Editing a nanobody against a Spiroplasma NifU-domain protein

A phenylalanine in a loop near the target's C-terminus is the landmark of this site, where it meets both the framework and CDR2 of the starting nanobody. The target is the NIF system FeS cluster assembly NifU C-terminal domain-containing protein from Spiroplasma, possibly a single domain of it. All structures and effects on binding described here are computed, not measured.

Target sequence: MNSIELLESLKELLSDLVPKDCKYFLDFKFEDNESIQFVLVTFDASVSLFVNNSNTGILNHILPILNSRISKFKKEIVIDIEVFENYGK

Starting nanobody (VHH): EVQLVESGGGLVQAGESLRLSCAASGSVDYILIMGWYRQPPGKQREGVAAINIDDNTLYAESVKGRFAISKANAKNTVYLQMNSLRPEDTAVYYCKVLLSRGDYWGQGTQVTVSS

Co-folded model of the target and the binder:
Amino acid sequence: MNSIELLESLKELLSDLVPKDCKYFLDFKFEDNESIQFVLVTFDASVSLFVNNSNTGILNHILPILNSRISKFKKEIVIDIEVFENYGK
Amino acid sequence: EVQLVESGGGLVQAGESLRLSCAASGSVDYILIMGWYRQPPGKQREGVAAINIDDNTLYAESVKGRFAISKANAKNTVYLQMNSLRPEDTAVYYCKVLLSRGDYWGQGTQVTVSS
Repeated sequence: MNSIELLESLKELLSDLVPKDCKYFLDFKFEDNESIQFVLVTFDASVSLFVNNSNTGILNHILPILNSRISKFKKEIVIDIEVFENYGK
Repeated sequence: EVQLVESGGGLVQAGESLRLSCAASGSVDYILIMGWYRQPPGKQREGVAAINIDDNTLYAESVKGRFAISKANAKNTVYLQMNSLRPEDTAVYYCKVLLSRGDYWGQGTQVTVSS
């Protein structure tokens, strides 16, 4: 499975998990020898839905699962969050 | 290196429209996301609108329905059509582009909406 196929799979997984009123998009950034990197863009008010300090966000749960199944990719899957609003500078 | 040039700002009356442009030049090989941010007087910079490589868009709730983001990929240019402007839209507007391995900001263009 290449990085573009992985992107589409991640989009489908998130569409099932993320509330319909939560706005975001997910894109491929780059792939190097150690990782496949994506960016998720969302608003400041929605960030905790994806990642939070209590480890209850959608990405807090799915990334460990995806990386436990990474034998097919042999690289770590990373999703960076870009906050679209006032994230304190 | 990448350079961003914003244009289209100015002074307008409430209810009028403006269109901002941002052209990216230099070592621009793959733009993932293009967007507009603004900094109102005395406030922190905030996101206004973004568009990705697949033409998916995000808008701040305060501008939804009034502003429209678009792009011309052949020119590496992003636009922000701002309709029904309000005094609260007064700010310095900044263009931002995200490439695969970095992001870049424009110098900003002033938009002033008088009542």

Residues are numbered sequentially along each chain, not by an antibody scheme. The landmark residue is target Phe84, which lies against binder Tyr37 and Ala50. Nearby, a target strand presents Phe25, Asp27, Phe28, Lys29 and Phe30 to the CDR loops. Each round edits the parent sequence, meaning the best design so far, and is compared with it.

Round 1 changes binder Arg101 to Ser, and the variant scores far below the parent sequence. The CDR3 arginine rests against target Phe30, whereas with serine the model cannot place the nanobody reliably. A long side chain can cover an aromatic ring that serine may not reach, but without a dependable structure the cause remains uncertain. Arg101 stays.

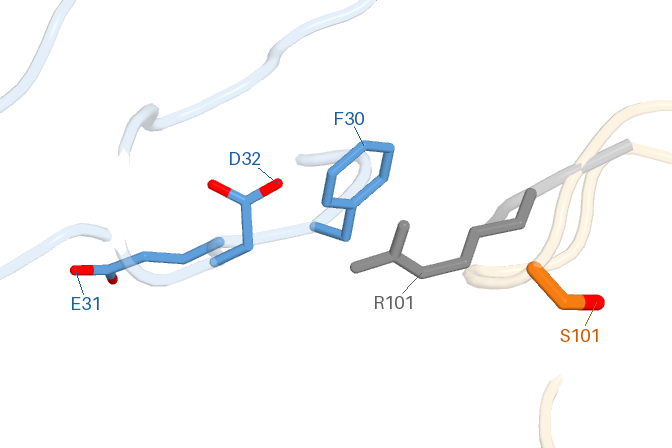
Arg101 to Ser near target Phe30, Glu31 and Asp32, with the old side chain in gray, the new one in orange and target residues in blue. Each close-up shows one of several predicted models, with close polar atoms joined by dashes; some don't hold up in repeat predictions, and the text doesn't count them.

In round 2, binder Lys96 to Phe is predicted to strengthen binding greatly. This CDR3 position gives up a salt bridge with target Glu82 and settles against target Tyr87. Binder Tyr37 trades its packing against target Phe84 for a hydrogen bond to that residue's backbone, while binder Leu58 shifts from target Tyr24 and Val41 toward Phe84. Burying nonpolar surface against the tyrosine is probably worth more than the ion pair, whose charges are also well satisfied by water. The variant becomes the parent sequence.

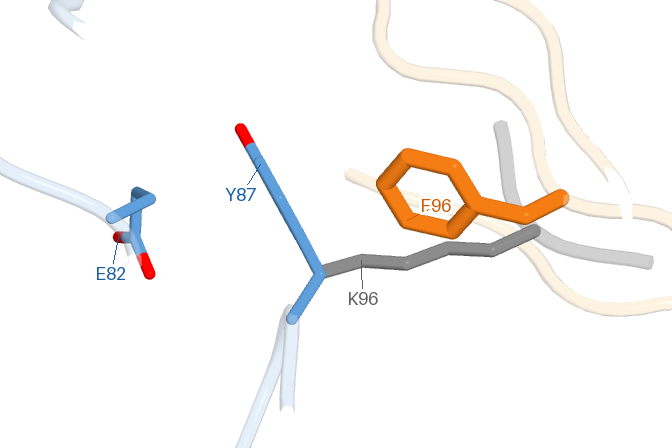
Lys96 to Phe, with target Glu82 and Tyr87.

Round 3, binder Ile53 to Phe, gives what is expected to be a weaker binder. The CDR2 isoleucine only grazes target Asp27, and the phenylalanine finds no consistent partner. So little contact is lost that it hardly explains the result, though the ring may suit the loop's shape less well. The edit is dropped.

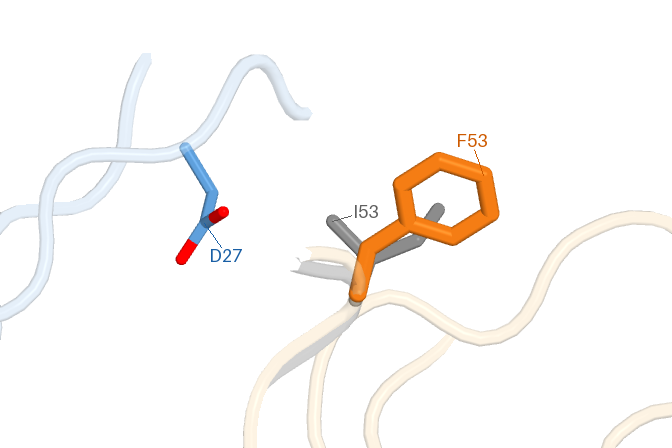
Ile53 to Phe, with target Asp27.

Binder Ser100 to Arg, in round 4, is predicted to be very harmful. The CDR3 serine hydrogen bonds to the backbone of target Lys29, while arginine lies along target Phe28 and Lys29 without that bond. The far side of the interface shifts too: binder Tyr37 and Phe96 leave target Tyr87 for Phe84, and the Tyr37 hydrogen bond moves to the backbone of target Val83. A long, positive side chain beside a lysine may push the nanobody out of its favorable seat. Ser100 is retained.

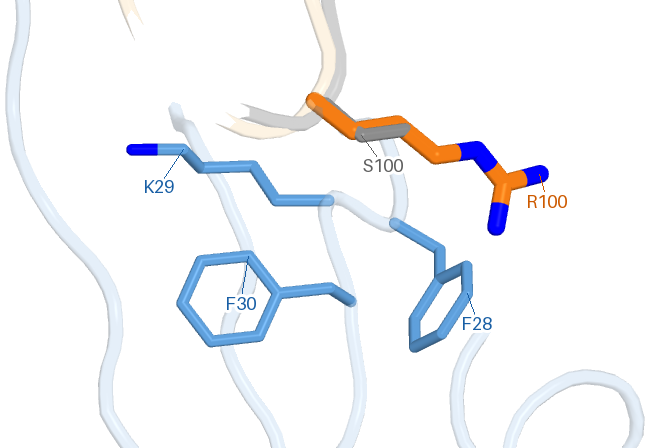
Ser100 to Arg, with target Phe28, Lys29 and Phe30.

Round 5 changes binder Ala50 to Tyr, and the result is expected to be a much weaker binder. The CDR2 alanine touches target Phe25 and Phe84, but the tyrosine variant yields no trustworthy model of the complex. A rigid ring with a polar tip is plausibly more than the space beside these phenylalanines can accept. The parent sequence is unchanged.

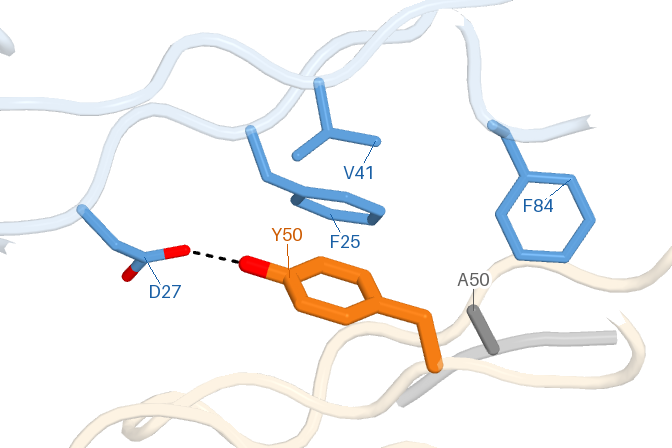
Ala50 to Tyr, with target Phe25, Asp27, Val41 and Phe84.

With binder Leu58 to Met, round 6 scores above the parent sequence. The CDR2 leucine contacts target Lys23, Phe25, Phe43 and Phe84, and methionine keeps all of these while also reaching target Tyr24 and Val41. Its longer, unbranched chain likely follows this largely aromatic surface more closely. Met58 is carried forward alongside Phe96.

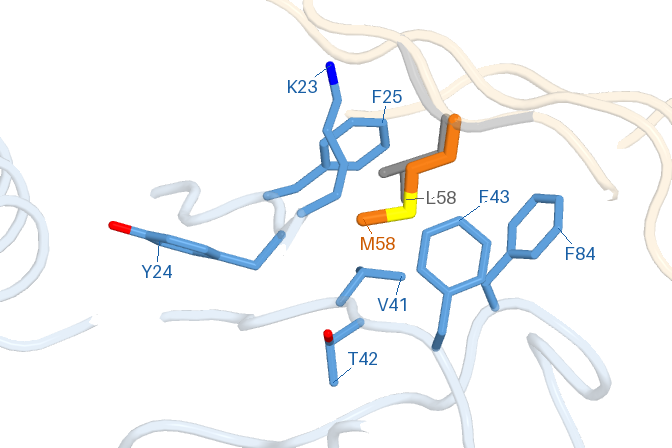
Leu58 to Met, with target Lys23, Tyr24, Phe25, Val41, Thr42, Phe43 and Phe84.

In round 7, binder Phe96 to Gly is predicted to weaken binding. With no side chain, the position loses its hold on target Tyr87, and the hydrogen bond from binder Tyr37 to the target Phe84 backbone also disappears. This suggests that the gain in round 2 owes something to nonpolar bulk, beyond the removal of lysine. Phe96 remains.

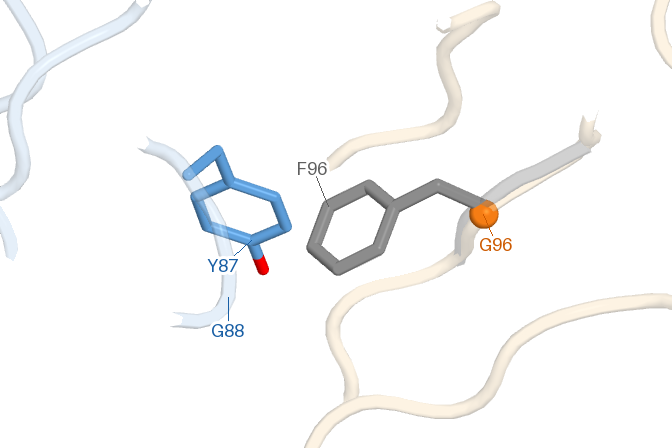
Phe96 to Gly, with target Tyr87 and Gly88.

Round 8 combines binder Tyr59 to Met with Asp103 to Phe, and the pair scores below the parent sequence. Position 59, in CDR2, only skims target Phe43 and Phe84 with either side chain. In CDR3, Asp103 has a marginal contact with target Gly88, whereas phenylalanine reaches target Tyr87. Binder Tyr30 gains contact with target Phe28 and binder Tyr37 with Gly88, but Tyr37 loses its hydrogen bond to the Phe84 backbone. The added packing may not make up for that loss. The effects of the two edits cannot be separated, and neither is kept.

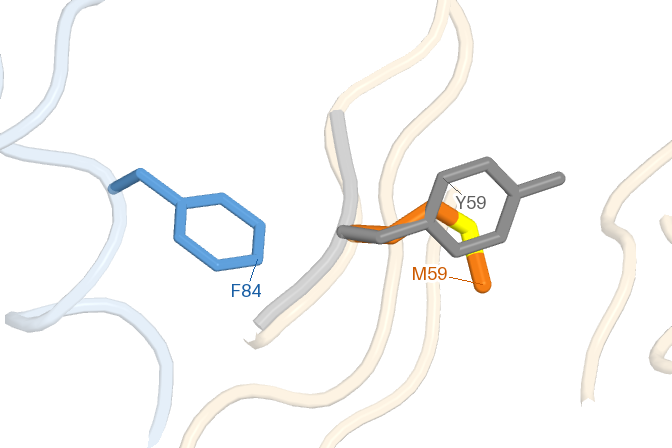
Tyr59 to Met, with target Phe84.

Binder Leu98 to Ile, the edit in round 9, is predicted to be harmful. Both isomers lie against target Tyr87 from CDR3. With isoleucine, binder Met58 adds a contact with target Thr42, but binder Asp103 comes near the like charge of target Glu82, and Tyr37 again loses its bond to the Phe84 backbone. Branching closer to the main chain may be enough to nudge the interface out of alignment. Leu98 stays.

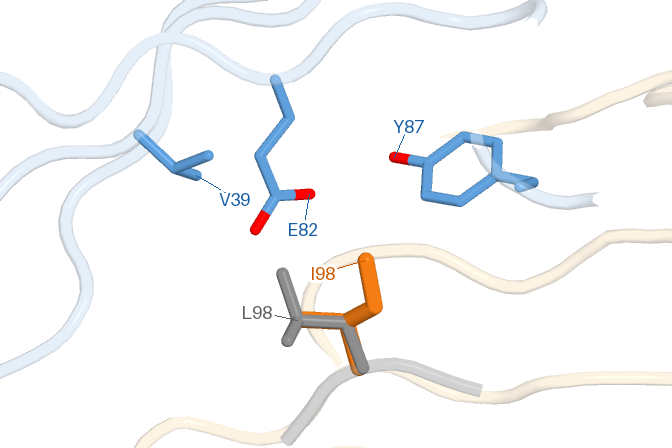
Leu98 to Ile, with target Val39, Glu82 and Tyr87.

Round 10 changes binder Tyr59 to Phe, which scores about level with the parent sequence. Either ring makes only glancing contact with target Phe43 and Phe84, so the hydroxyl appears to contribute little. The parent sequence keeps its tyrosine.

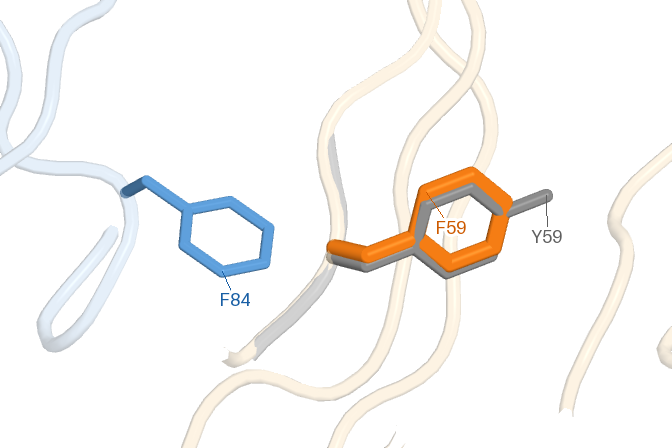
Tyr59 to Phe, with target Phe84.

In round 11, binder Leu32 to Ile and Ala50 to Leu are together predicted to be helpful. In CDR1, position 32 stays against target Lys29 and exchanges target Phe28 for Asp27. Leu50 meets target Phe25 and Phe84, as alanine does. Binder Tyr30 now contacts target Phe28 and binder Ala60 contacts Phe84, while binder Arg101 leaves target Phe30. Leucine may fill space that is too tight for tyrosine, although neither edit is tested alone and so neither can take the credit. The loss of the Arg101 contact in an improved design also suggests that this contact is not the whole story of round 1. Both edits enter the parent sequence.

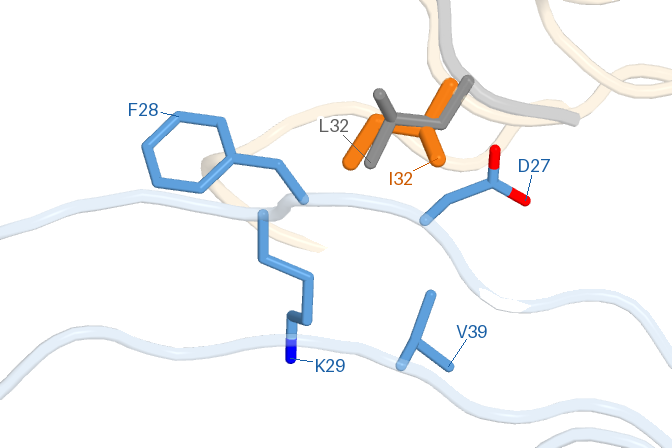
Leu32 to Ile, with target Asp27, Phe28, Lys29 and Val39.

Round 12, binder Asp54 to Asn, is predicted to be harmless, though no help. The CDR2 aspartate forms a salt bridge with target Lys11 but also sits near the negative charge of target Asp27. Asparagine only brushes these residues. Removing an attraction and a repulsion together plausibly leaves the balance where it was, and Asp54 is retained.

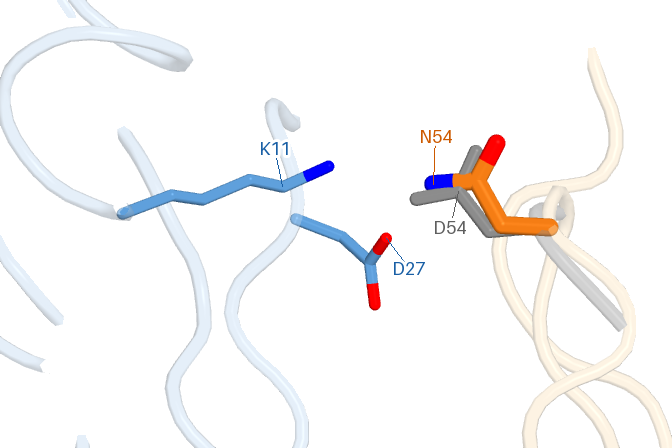
Asp54 to Asn, with target Lys11 and Asp27.

Binder Tyr59 to Asn and Phe96 to Leu, paired in round 13, leave predicted binding about unchanged. Asn59 remains at the fringe of target Phe43 and Phe84, and Leu96 takes over the contact with target Tyr87. Both edits seem tolerated, although small opposing effects could be hidden in the pair. Neither is adopted.

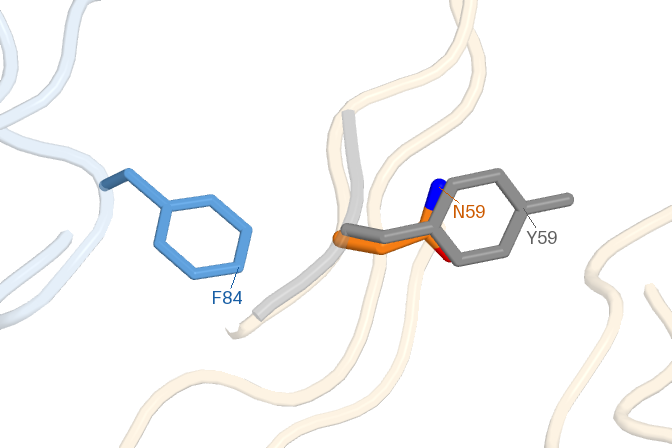
Tyr59 to Asn, with target Phe84.

Round 14 changes binder Ser100 to Glu, and the variant is expected to bind about as well as the parent sequence. The hydrogen bond to the target Lys29 backbone gives way to contact with target Phe30. That bond is evidently replaceable, so the penalty for arginine in round 4 more likely reflects its positive charge or greater length, although the parent sequence has changed since then. Ser100 stays.

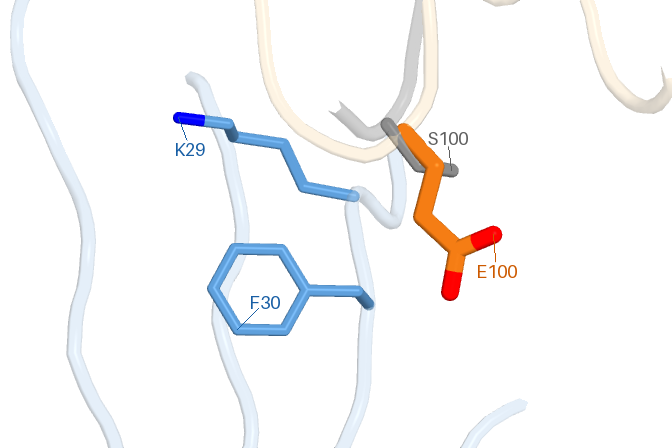
Ser100 to Glu, with target Lys29 and Phe30.

In round 15, binder Phe96 to Leu on its own is predicted to be neutral. Leucine rests against target Tyr87 as phenylalanine does. Read with the lysine and glycine variants, this implies that the position needs a sizable hydrophobic side chain but not necessarily a ring. It also suggests that Tyr59 to Asn has little effect in round 13. Phe96 is kept.

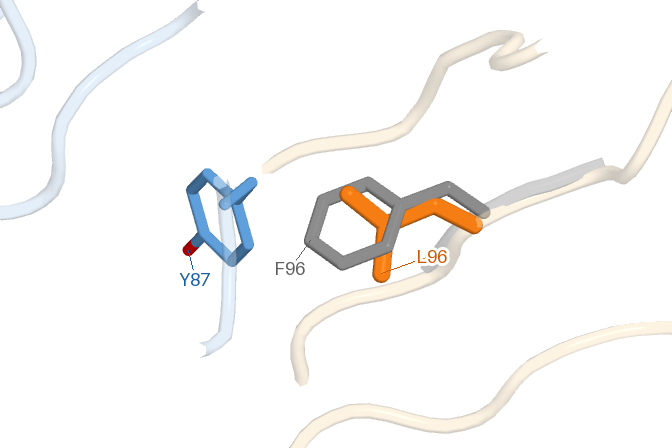
Phe96 to Leu, with target Tyr87.

Round 16 changes binder Ile51 to Leu and scores much the same as the parent sequence. Both side chains make only faint contact with target Phe25, so this CDR2 swap probably alters little that the target encounters. The edit is not carried forward.

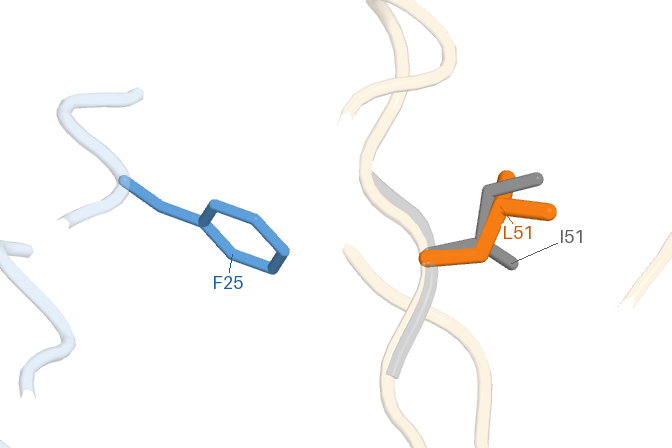
Ile51 to Leu, with target Phe25.

The best design is the one from round 11, carrying Leu32 to Ile, Ala50 to Leu, Leu58 to Met and Lys96 to Phe. It is expected to be a much stronger binder than the starting nanobody, and its interface is modelled with confidence.

Final nanobody: EVQLVESGGGLVQAGESLRLSCAASGSVDYIIIMGWYRQPPGKQREGVALINIDDNTMYAESVKGRFAISKANAKNTVYLQMNSLRPEDTAVYYCFVLLSRGDYWGQGTQVTVSS

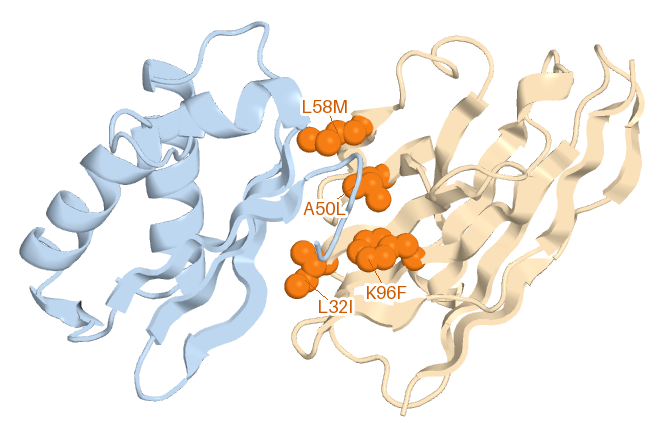
The final complex, with the target in pale blue, the binder in pale orange and the side chains that differ from the start as orange spheres.

The predictions favor a binder that covers the target's aromatic residues with well-fitted hydrophobic side chains. Binder position 96 does best with phenylalanine or leucine against target Tyr87, and neighboring position 98 prefers leucine to isoleucine. Flexible methionine at position 58 spans target Lys23, Tyr24, Phe25, Val41, Phe43 and Phe84. Leucine at position 50, against target Phe25 and Phe84, is favored in combination with isoleucine at position 32, against target Asp27 and Lys29.

Polar contacts frame this packing. Binder Asn52 hydrogen bonds to target Asp27, Thr57 makes a backbone hydrogen bond with target Lys23, and Tyr37 bonds to the backbone of target Phe84. The Tyr37 bond seems particularly worth preserving, since it is lost in several variants predicted to be weaker. Binder positions 51, 54 and 59 tolerate conservative edits, and position 100 accepts serine or glutamate. The predictions disfavor lysine or glycine at binder position 96, tyrosine at 50, phenylalanine at 53, arginine at 100 and serine at 101.